# Tuning a nanobody against a Nocardioides nuclear transport factor 2 family protein

The target was a nuclear transport factor 2 family protein from Nocardioides, possibly a single domain of it: MAKSVAERHEIVERYLGLVASGTAAQIMELYAAEPTLEDPVGSAPRVGRAAVEEFYESIQDLETETTLREFHGSGDNAAAFAFDVVTKTGDLSVAVSAIEVMEFDDAGKITHMRAYWHADTDMTMS

The starting binder was a nanobody (VHH) of 114 residues: DVQLQESGGGLVQAGGSLRLSCAASGSIDPNWARGWWRQAPGKEREFVARINEDGTEHLADSVKGRFTISIDSAENTLALQMNRLKPEDTAVYYCFAFRRKVYWGQGTQVTVSS

Predicted complex (target, then binder):
Amino acid sequence: MAKSVAERHEIVERYLGLVASGTAAQIMELYAAEPTLEDPVGSAPRVGRAAVEEFYESIQDLETETTLREFHGSGDNAAAFAFDVVTKTGDLSVAVSAIEVMEFDDAGKITHMRAYWHADTDMTMS
Amino acid sequence: DVQLQESGGGLVQAGGSLRLSCAASGSIDPNWARGWWRQAPGKEREFVARINEDGTEHLADSVKGRFTISIDSAENTLALQMNRLKPEDTAVYYCFAFRRKVYWGQGTQVTVSS
Repeated sequence: MAKSVAERHEIVERYLGLVASGTAAQIMELYAAEPTLEDPVGSAPRVGRAAVEEFYESIQDLETETTLREFHGSGDNAAAFAFDVVTKTGDLSVAVSAIEVMEFDDAGKITHMRAYWHADTDMTMS
Repeated sequence: DVQLQESGGGLVQAGGSLRLSCAASGSIDPNWARGWWRQAPGKEREFVARINEDGTEHLADSVKGRFTISIDSAENTLALQMNRLKPEDTAVYYCFAFRRKVYWGQGTQVTVSS
């Protein structure tokens, strides 16, 4: 049976916590067997666990904070949420504000992730 | 990992031109935000120019009309054409690339004498 809206909310909070302070391997425990990832939407999609894991490996050593701003579950298998990611690089910080959409299988594993943001409007360096 | 290397800096008289280049090595996805920041002595790093994957450019107000940013996708190089240079443009110029994290070059010095 599909996960409830509340259960999907908890999965998203755990996901964002792992993006901030976890490893790629831990994040991949949240993903299904044949996932896809588009981040941002419009870039080349990553297909399959190896490609998705490589994405998270590329960011796992960054000093990062995440904030969930808004969450909406929909139907049996979807969520959309707004969040902020702030990373430090030397004495500069980079902030991205994004909307992310996830689809889940019945076990609550992420099957598809699409992140919506644009560097012109949603990325700030300070 | 990606490594960025700037070139083209140097000493130029006010009113002159320079062209900076930033070569990237390693695997680069064409969907990056790329650009230039600069840092003058005793000042914080300042935004100069950015170009998106679709070719849309953004320039700091202080350089609009004088600087142009472009990408040669065949060579995977970023360029900054700097015209009508002023002493206030004196700085170390850093290229950057961003998608989920920032990659910086080591910087190239531009010195504009009066």

The site on the target included the strand residues Thr89, Leu92, Val94, Val96, Met123 and Met125, and the helix residues Phe55, Ser58 and Ile59. Loops supplied Asp39, Pro40, Ser43, Leu62, Asp91 and the stretch from Trp117 to Asp120. Numbering runs sequentially along each chain and follows no antibody scheme.

All structures and binding outcomes described here were predicted by computer, and none was measured. Each trial made a change to the parent sequence, meaning the best design up to that point, and was judged against it.

## CDR1 and CDR2 beside the target's loops

The first trial was N31F, in CDR1, where Asn31 had rested against the target's Ser43. The result was a predicted loss, and the change was dropped. The variant could not be placed on the target with confidence, so its contacts are unknown. A large nonpolar ring may have been a poor neighbor for a small polar loop residue.

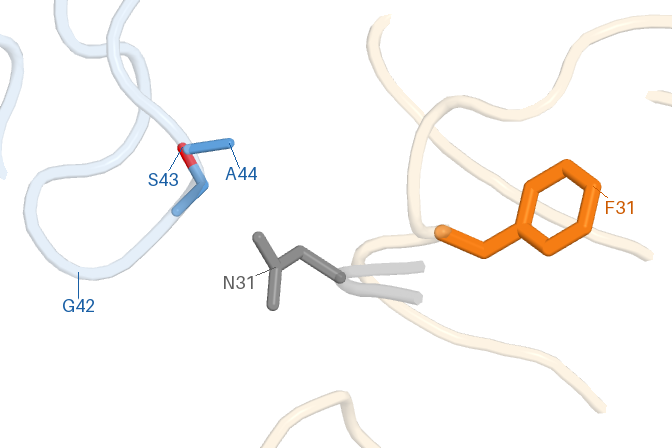
N31F near the target's Gly42, Ser43 and Ala44, with the variant overlaid on the parent's pose and the old side chain in gray, the new one in orange and target residues in blue. Only one of the repeated predictions is pictured each time, with dashes for its possible hydrogen bonds; the discussion ignores those that don't recur across predictions.

In CDR2, N52T replaced an asparagine that had formed a hydrogen bond with the target's Asp120. This change was expected to help, and it entered the parent sequence. Thr52 packed against Asp120 instead of bonding to it. Elsewhere, the binder's Trp104 gained a hydrogen bond to the target's Thr89, while the binder's Arg99 lost one to the backbone of the target's Asp39. The asparagine's bond was evidently dispensable, and the benefit may have come from a small shift in how the whole nanobody sat.

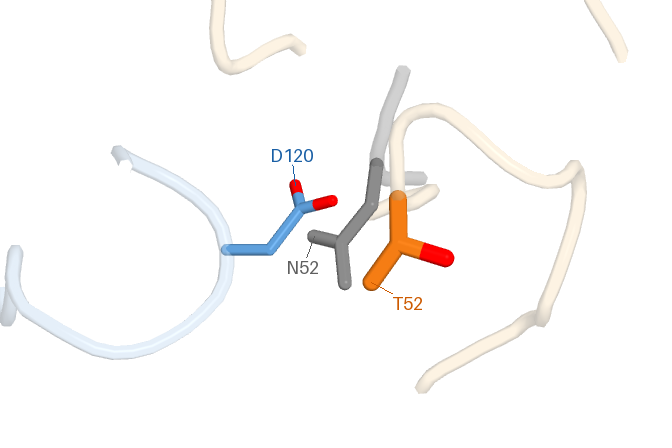
N52T beside the target's Asp120, with the old binder overlaid on the new pose.

Back in CDR1, A33T enlarged an alanine that had only grazed the target's Ala119 and Met123. A large predicted loss followed, and Ala33 stayed. Thr33 did pack against Met123, as did the binder's Arg50, but the binder's Trp37, Val102 and Trp104 lost their respective contacts with the target's Met125, Val94 and Thr89. The branched side chain probably needed more room than was available and nudged the nanobody out of position.

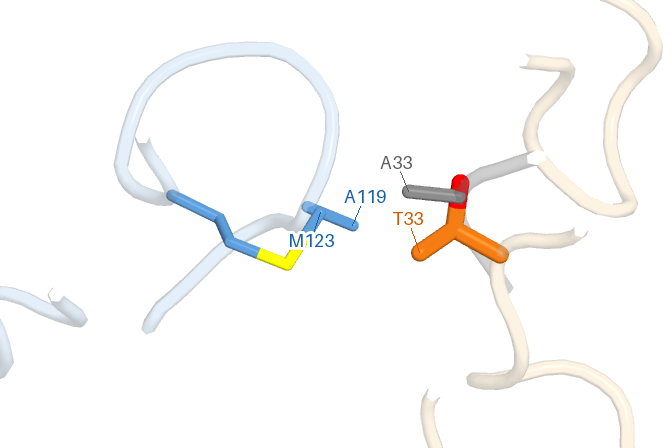
A33T with the target's Ala119 and Met123.

R50G removed a CDR2 side chain that had been hydrogen bonded to the target's backbone at Ala119 and Met123. It was expected to hurt badly and was discarded. No reliable pose emerged. Arginine can reach across a gap and donate several hydrogen bonds, so its removal plausibly cost the binder an anchor.

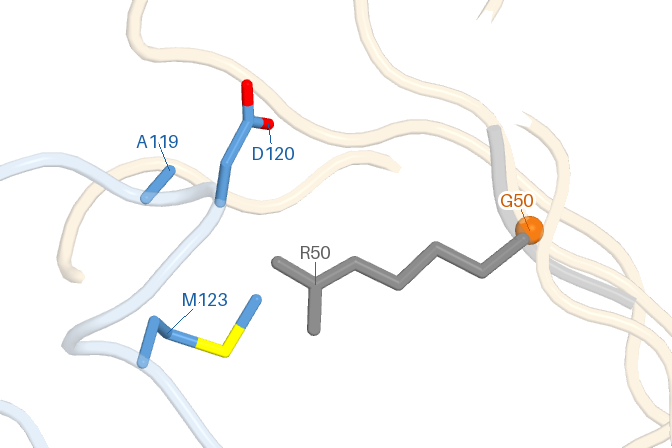
R50G near the target's Ala119, Asp120 and Met123, with the variant overlaid on the parent's pose.

## CDR3 at the helix and neighboring loops

The next trial was R100H. The binder's Arg100 had packed against the target's Phe55 and formed a hydrogen bond with Ser58, while lying close to the target's Arg46, another positive charge. The change brought a predicted gain, so the parent sequence now carried N52T/R100H.

His100 kept the contact with Phe55, packed against the target's Asp39, and made hydrogen bonds to both its side chain and its backbone. The neighboring binder residue, Lys101, picked up a hydrogen bond to the backbone of the target's Ser58. Histidine is shorter than arginine and mostly neutral, so it likely eased the repulsion while offering a ring suited to both an aromatic and an acidic neighbor.

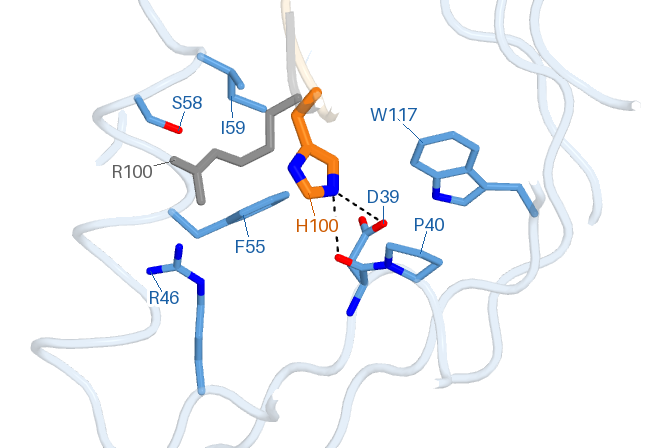
R100H among the target's Asp39, Pro40, Arg46, Phe55, Ser58, Ile59 and Trp117.

K101R exchanged one long basic side chain for another. Besides its bond to the Ser58 backbone, the binder's Lys101 had leaned on the target's Leu62. Predicted binding was essentially unchanged, and the lysine was retained. Arg101 made the same contacts, although the binder's Val102 lost touch with the target's Met125. Either side chain apparently supplied enough hydrocarbon length to lie along the leucine.

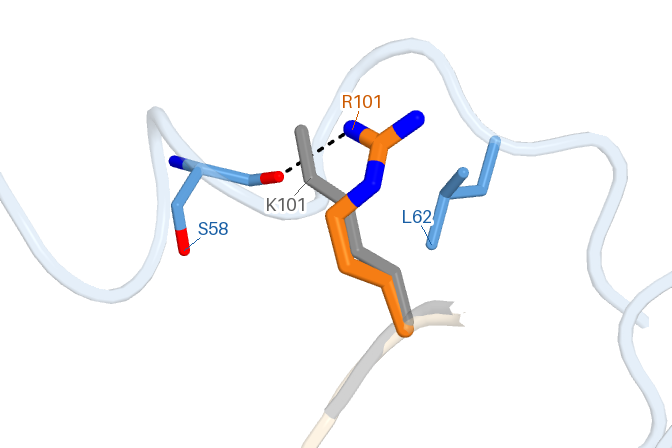
K101R with the target's Ser58 and Leu62.

## CDR3 on the target's strands

F98W altered a binder phenylalanine that had been nestled among the target's Val94, Val96, Trp117 and Met123. The outcome was a large predicted loss, so Phe98 remained. Trp98 touched the same residues, but the binder's Val102 slid from the target's Val94 and Met125 toward Leu92, and the binder's Trp104 also left Met125. The bigger ring system seems to have fitted only by displacing its neighbors.

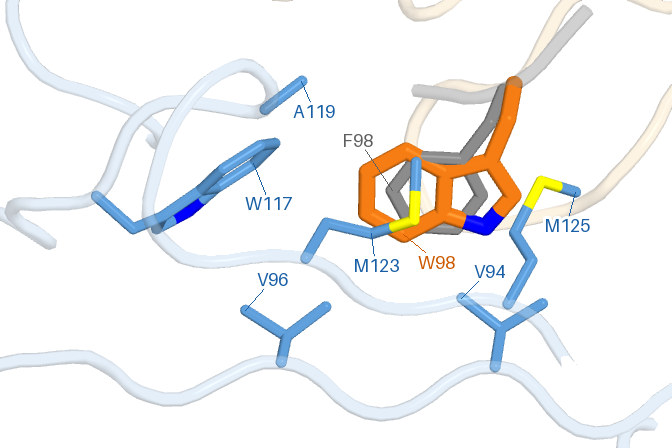
F98W with the target's Val94, Val96, Trp117, Ala119, Met123 and Met125.

Nearby, F96I replaced the binder ring that had lain against the target's Met125. This was expected to hurt severely and was not kept. Ile96 still reached Met125, and the binder's Phe98 now did too, but the binder's Val102 and Trp104 both lost it. Methionine packs well against aromatic faces, and the flat ring may also have supported the binder side chains around it in a way that isoleucine could not.

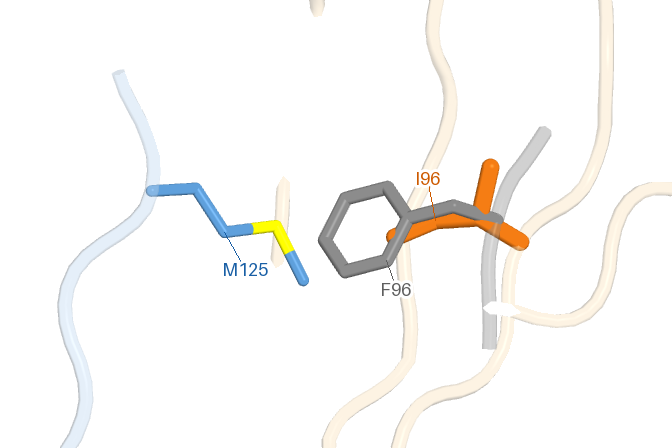
F96I beside the target's Met125.

V102Y put an aromatic residue where the binder's valine had touched the target's Thr89, Val94 and Met125. It gave a predicted loss, and the parent sequence stood. Tyr102 held on to Val94 and Met125 but traded Thr89 for Leu92. The binder's Trp37 lost Met125, its Glu53 lost the target's His118, and its Glu44 came near the like-charged Asp91 of the target. Such scattered effects suggest that the extra bulk shifted the nanobody.

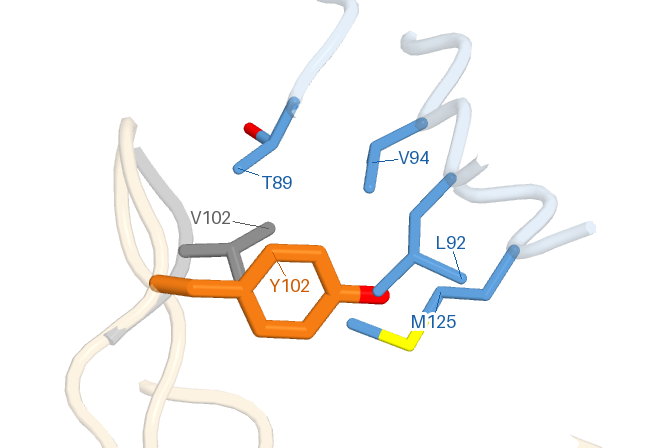
V102Y with the target's Thr89, Leu92, Val94 and Met125.

## CDR2 and the loop around Asp120

R50A shortened the binder's Arg50 to a methyl group. In the current parent sequence, this arginine had formed a salt bridge with the target's Asp120 and a hydrogen bond to the Ala119 backbone. The predicted loss was large, and the arginine was kept. As with glycine, the complex had no trustworthy pose. Alanine does not loosen a backbone as glycine does, so the shared cause was more likely the missing reach, charge and hydrogen bonding of arginine.

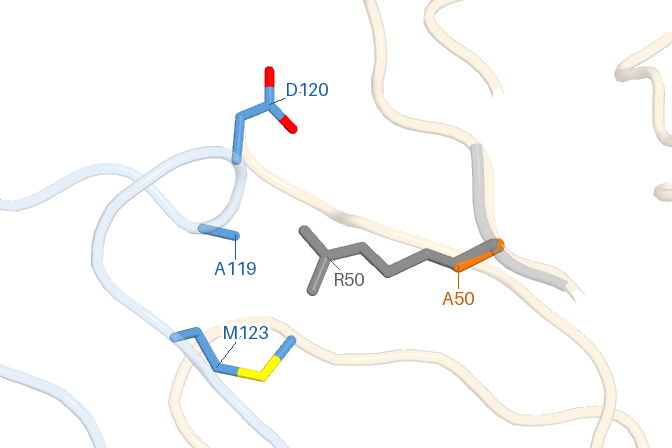
R50A near the target's Ala119, Asp120 and Met123, with the variant overlaid on the parent's pose.

## The hydrophobic surface from Val94 to Met125

F98I placed a branched aliphatic side chain where the binder's ring had met the target's Val94, Val96, Trp117 and Met123. It was expected to hurt greatly and was set aside. The binding arrangement was too uncertain to read contacts from. Taken with the tryptophan result, this suggested that the spot called for a particular size and shape as well as hydrophobicity.

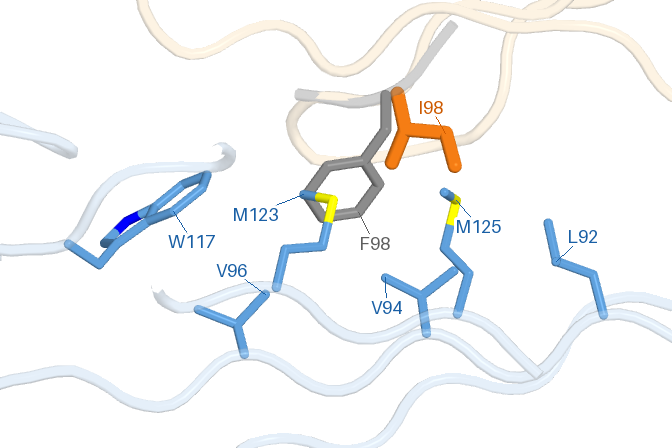
F98I with the target's Leu92, Val94, Val96, Trp117, Met123 and Met125.

V102T swapped a methyl group for a hydroxyl on the binder valine that had packed against the target's Thr89, Val94 and Met125. A predicted loss resulted, leaving Val102 in place. Thr102 made only glancing contact with Val94 and Met125, and the binder's Glu53 lost its hydrogen bonds to the target's His118 and Asp120. Threonine and valine are nearly the same shape, so polarity on this greasy surface was the probable cause.

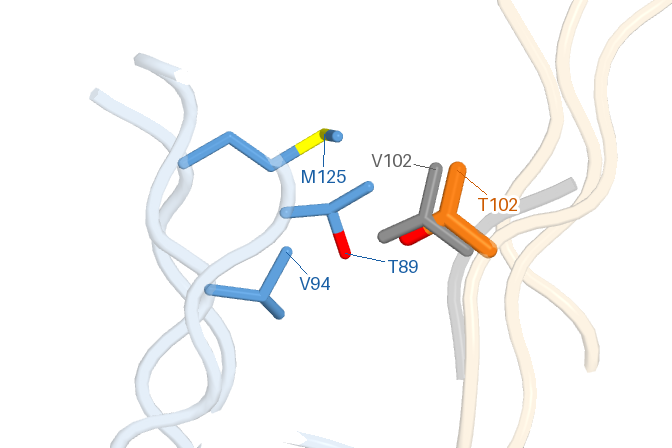
V102T with the target's Thr89, Val94 and Met125.

With F96S, a small polar residue replaced the binder's ring on the target's Met125. This produced a large predicted loss and was rejected. Ser96 had no consistent contact with the target. The binder's Val102 and Trp104 came away from Met125 while its Phe98 moved onto it, much as with isoleucine. The surrounding side chains appeared to rearrange once the ring was gone.

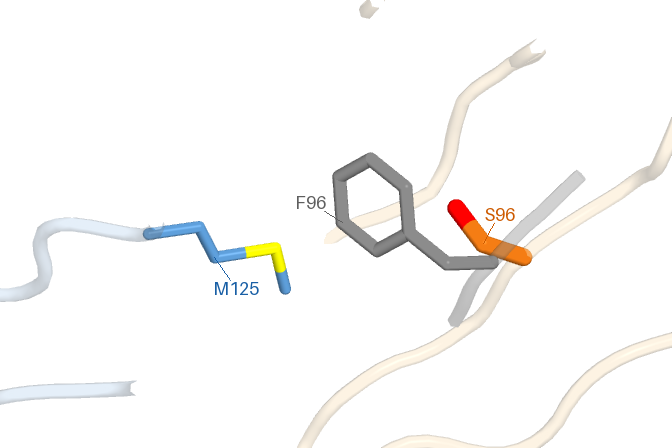
F96S near the target's Met125.

F98T tested a small, partly polar side chain in place of the binder's ring among the target's Val94, Val96, Trp117 and Met123. The change was expected to hurt considerably, and the parent sequence was unaltered. Thr98 touched Met123 and Met125 but reached neither valine nor Trp117. The binder's Arg99 and His100 came against Trp117 instead, and His100 lost its bond to the backbone of the target's Asp39. CDR3 may have shifted toward space that threonine could not fill.

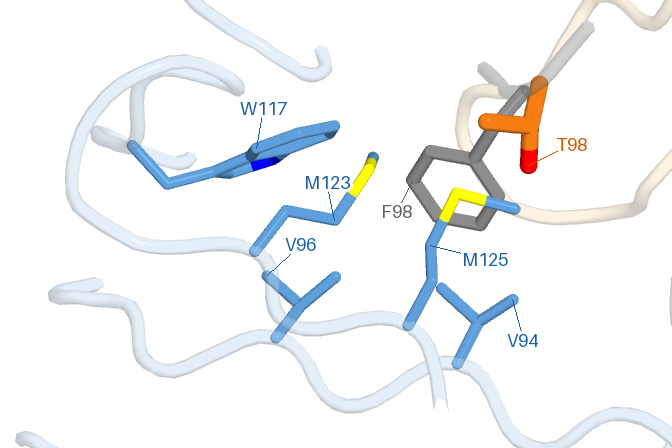
F98T with the target's Val94, Val96, Trp117, Met123 and Met125.

## Binder positions facing Asp120 and Met125

T52Y introduced a much larger side chain where the binder's Thr52 had packed against the target's Asp120. It made no clear difference to predicted binding, so the threonine stayed. Tyr52 also packed against Asp120, with no contacts gained or lost elsewhere. The position seemed to have room to spare, but the added ring found no further partner.

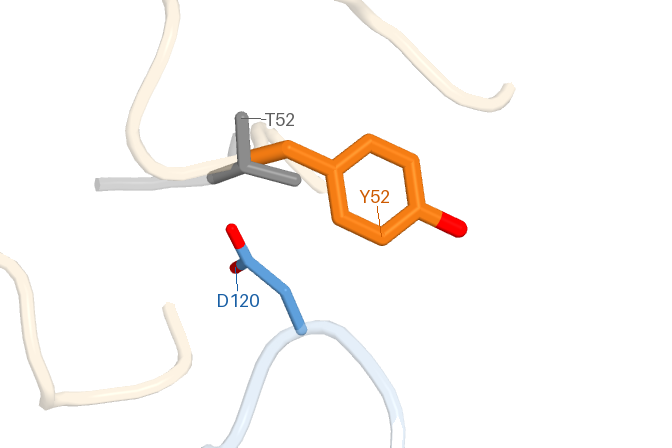
T52Y beside the target's Asp120.

F96V substituted a short hydrophobic side chain for the binder phenylalanine on the target's Met125. It led to a large predicted loss and was not carried forward. The new valine made no lasting contact with the target, and the binder's Val102 and Trp104 again let go of Met125. The binder's Asp54 also drew close to the like-charged Asp120 of the target. Isoleucine, serine and valine all disturbed the same neighbors, which pointed to the missing ring as the common cause.

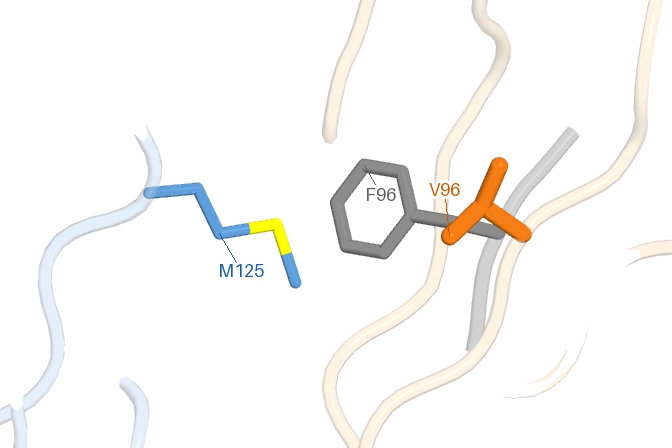
F96V near the target's Met125.

## What this target wants from a binder

The best design overall was N52T/R100H, a large predicted gain over the starting nanobody, with an interface modelled at moderate confidence.

Its sequence was: DVQLQESGGGLVQAGGSLRLSCAASGSIDPNWARGWWRQAPGKEREFVARITEDGTEHLADSVKGRFTISIDSAENTLALQMNRLKPEDTAVYYCFAFRHKVYWGQGTQVTVSS

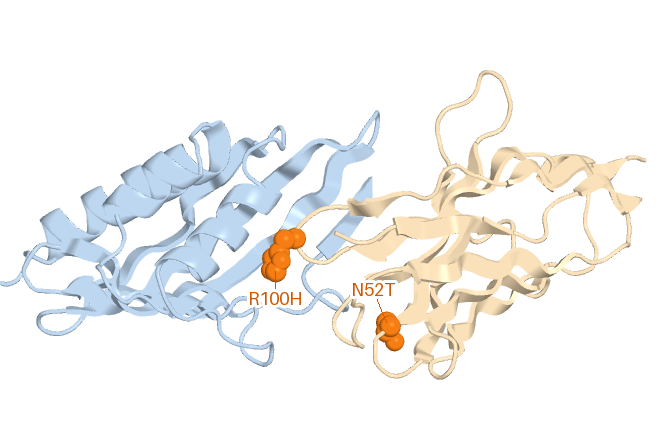
The whole final complex, with the target in pale blue, the binder in pale orange and the side chains changed by N52T/R100H as orange spheres.

The predictions favored a closely fitted hydrophobic center. Phenylalanine was preferred at binder position 98, against the target's Val94, Val96, Trp117 and Met123, and at binder position 96, against Met125. A compact, nonpolar valine suited position 102. The framework residues Trp37 and Trp104 added cover over the target's Leu92 and Met125, though neither was varied.

Around that center, they favored arginine at binder position 50 to engage the target's Asp120 and nearby backbone, and histidine at 100 to meet the target's Asp39 and Phe55. Other positions were more forgiving: threonine or tyrosine served at 52, and lysine or arginine at 101.

The predictions argued against truncating the binder's Arg50, replacing either central phenylalanine with the larger or smaller residues tried, and making position 102 bulky or polar. They also disfavored phenylalanine at 31, threonine at 33 and, probably, a long positive side chain at 100 beside the target's Arg46. A new contact at the changed residue was not enough when its neighbors lost theirs.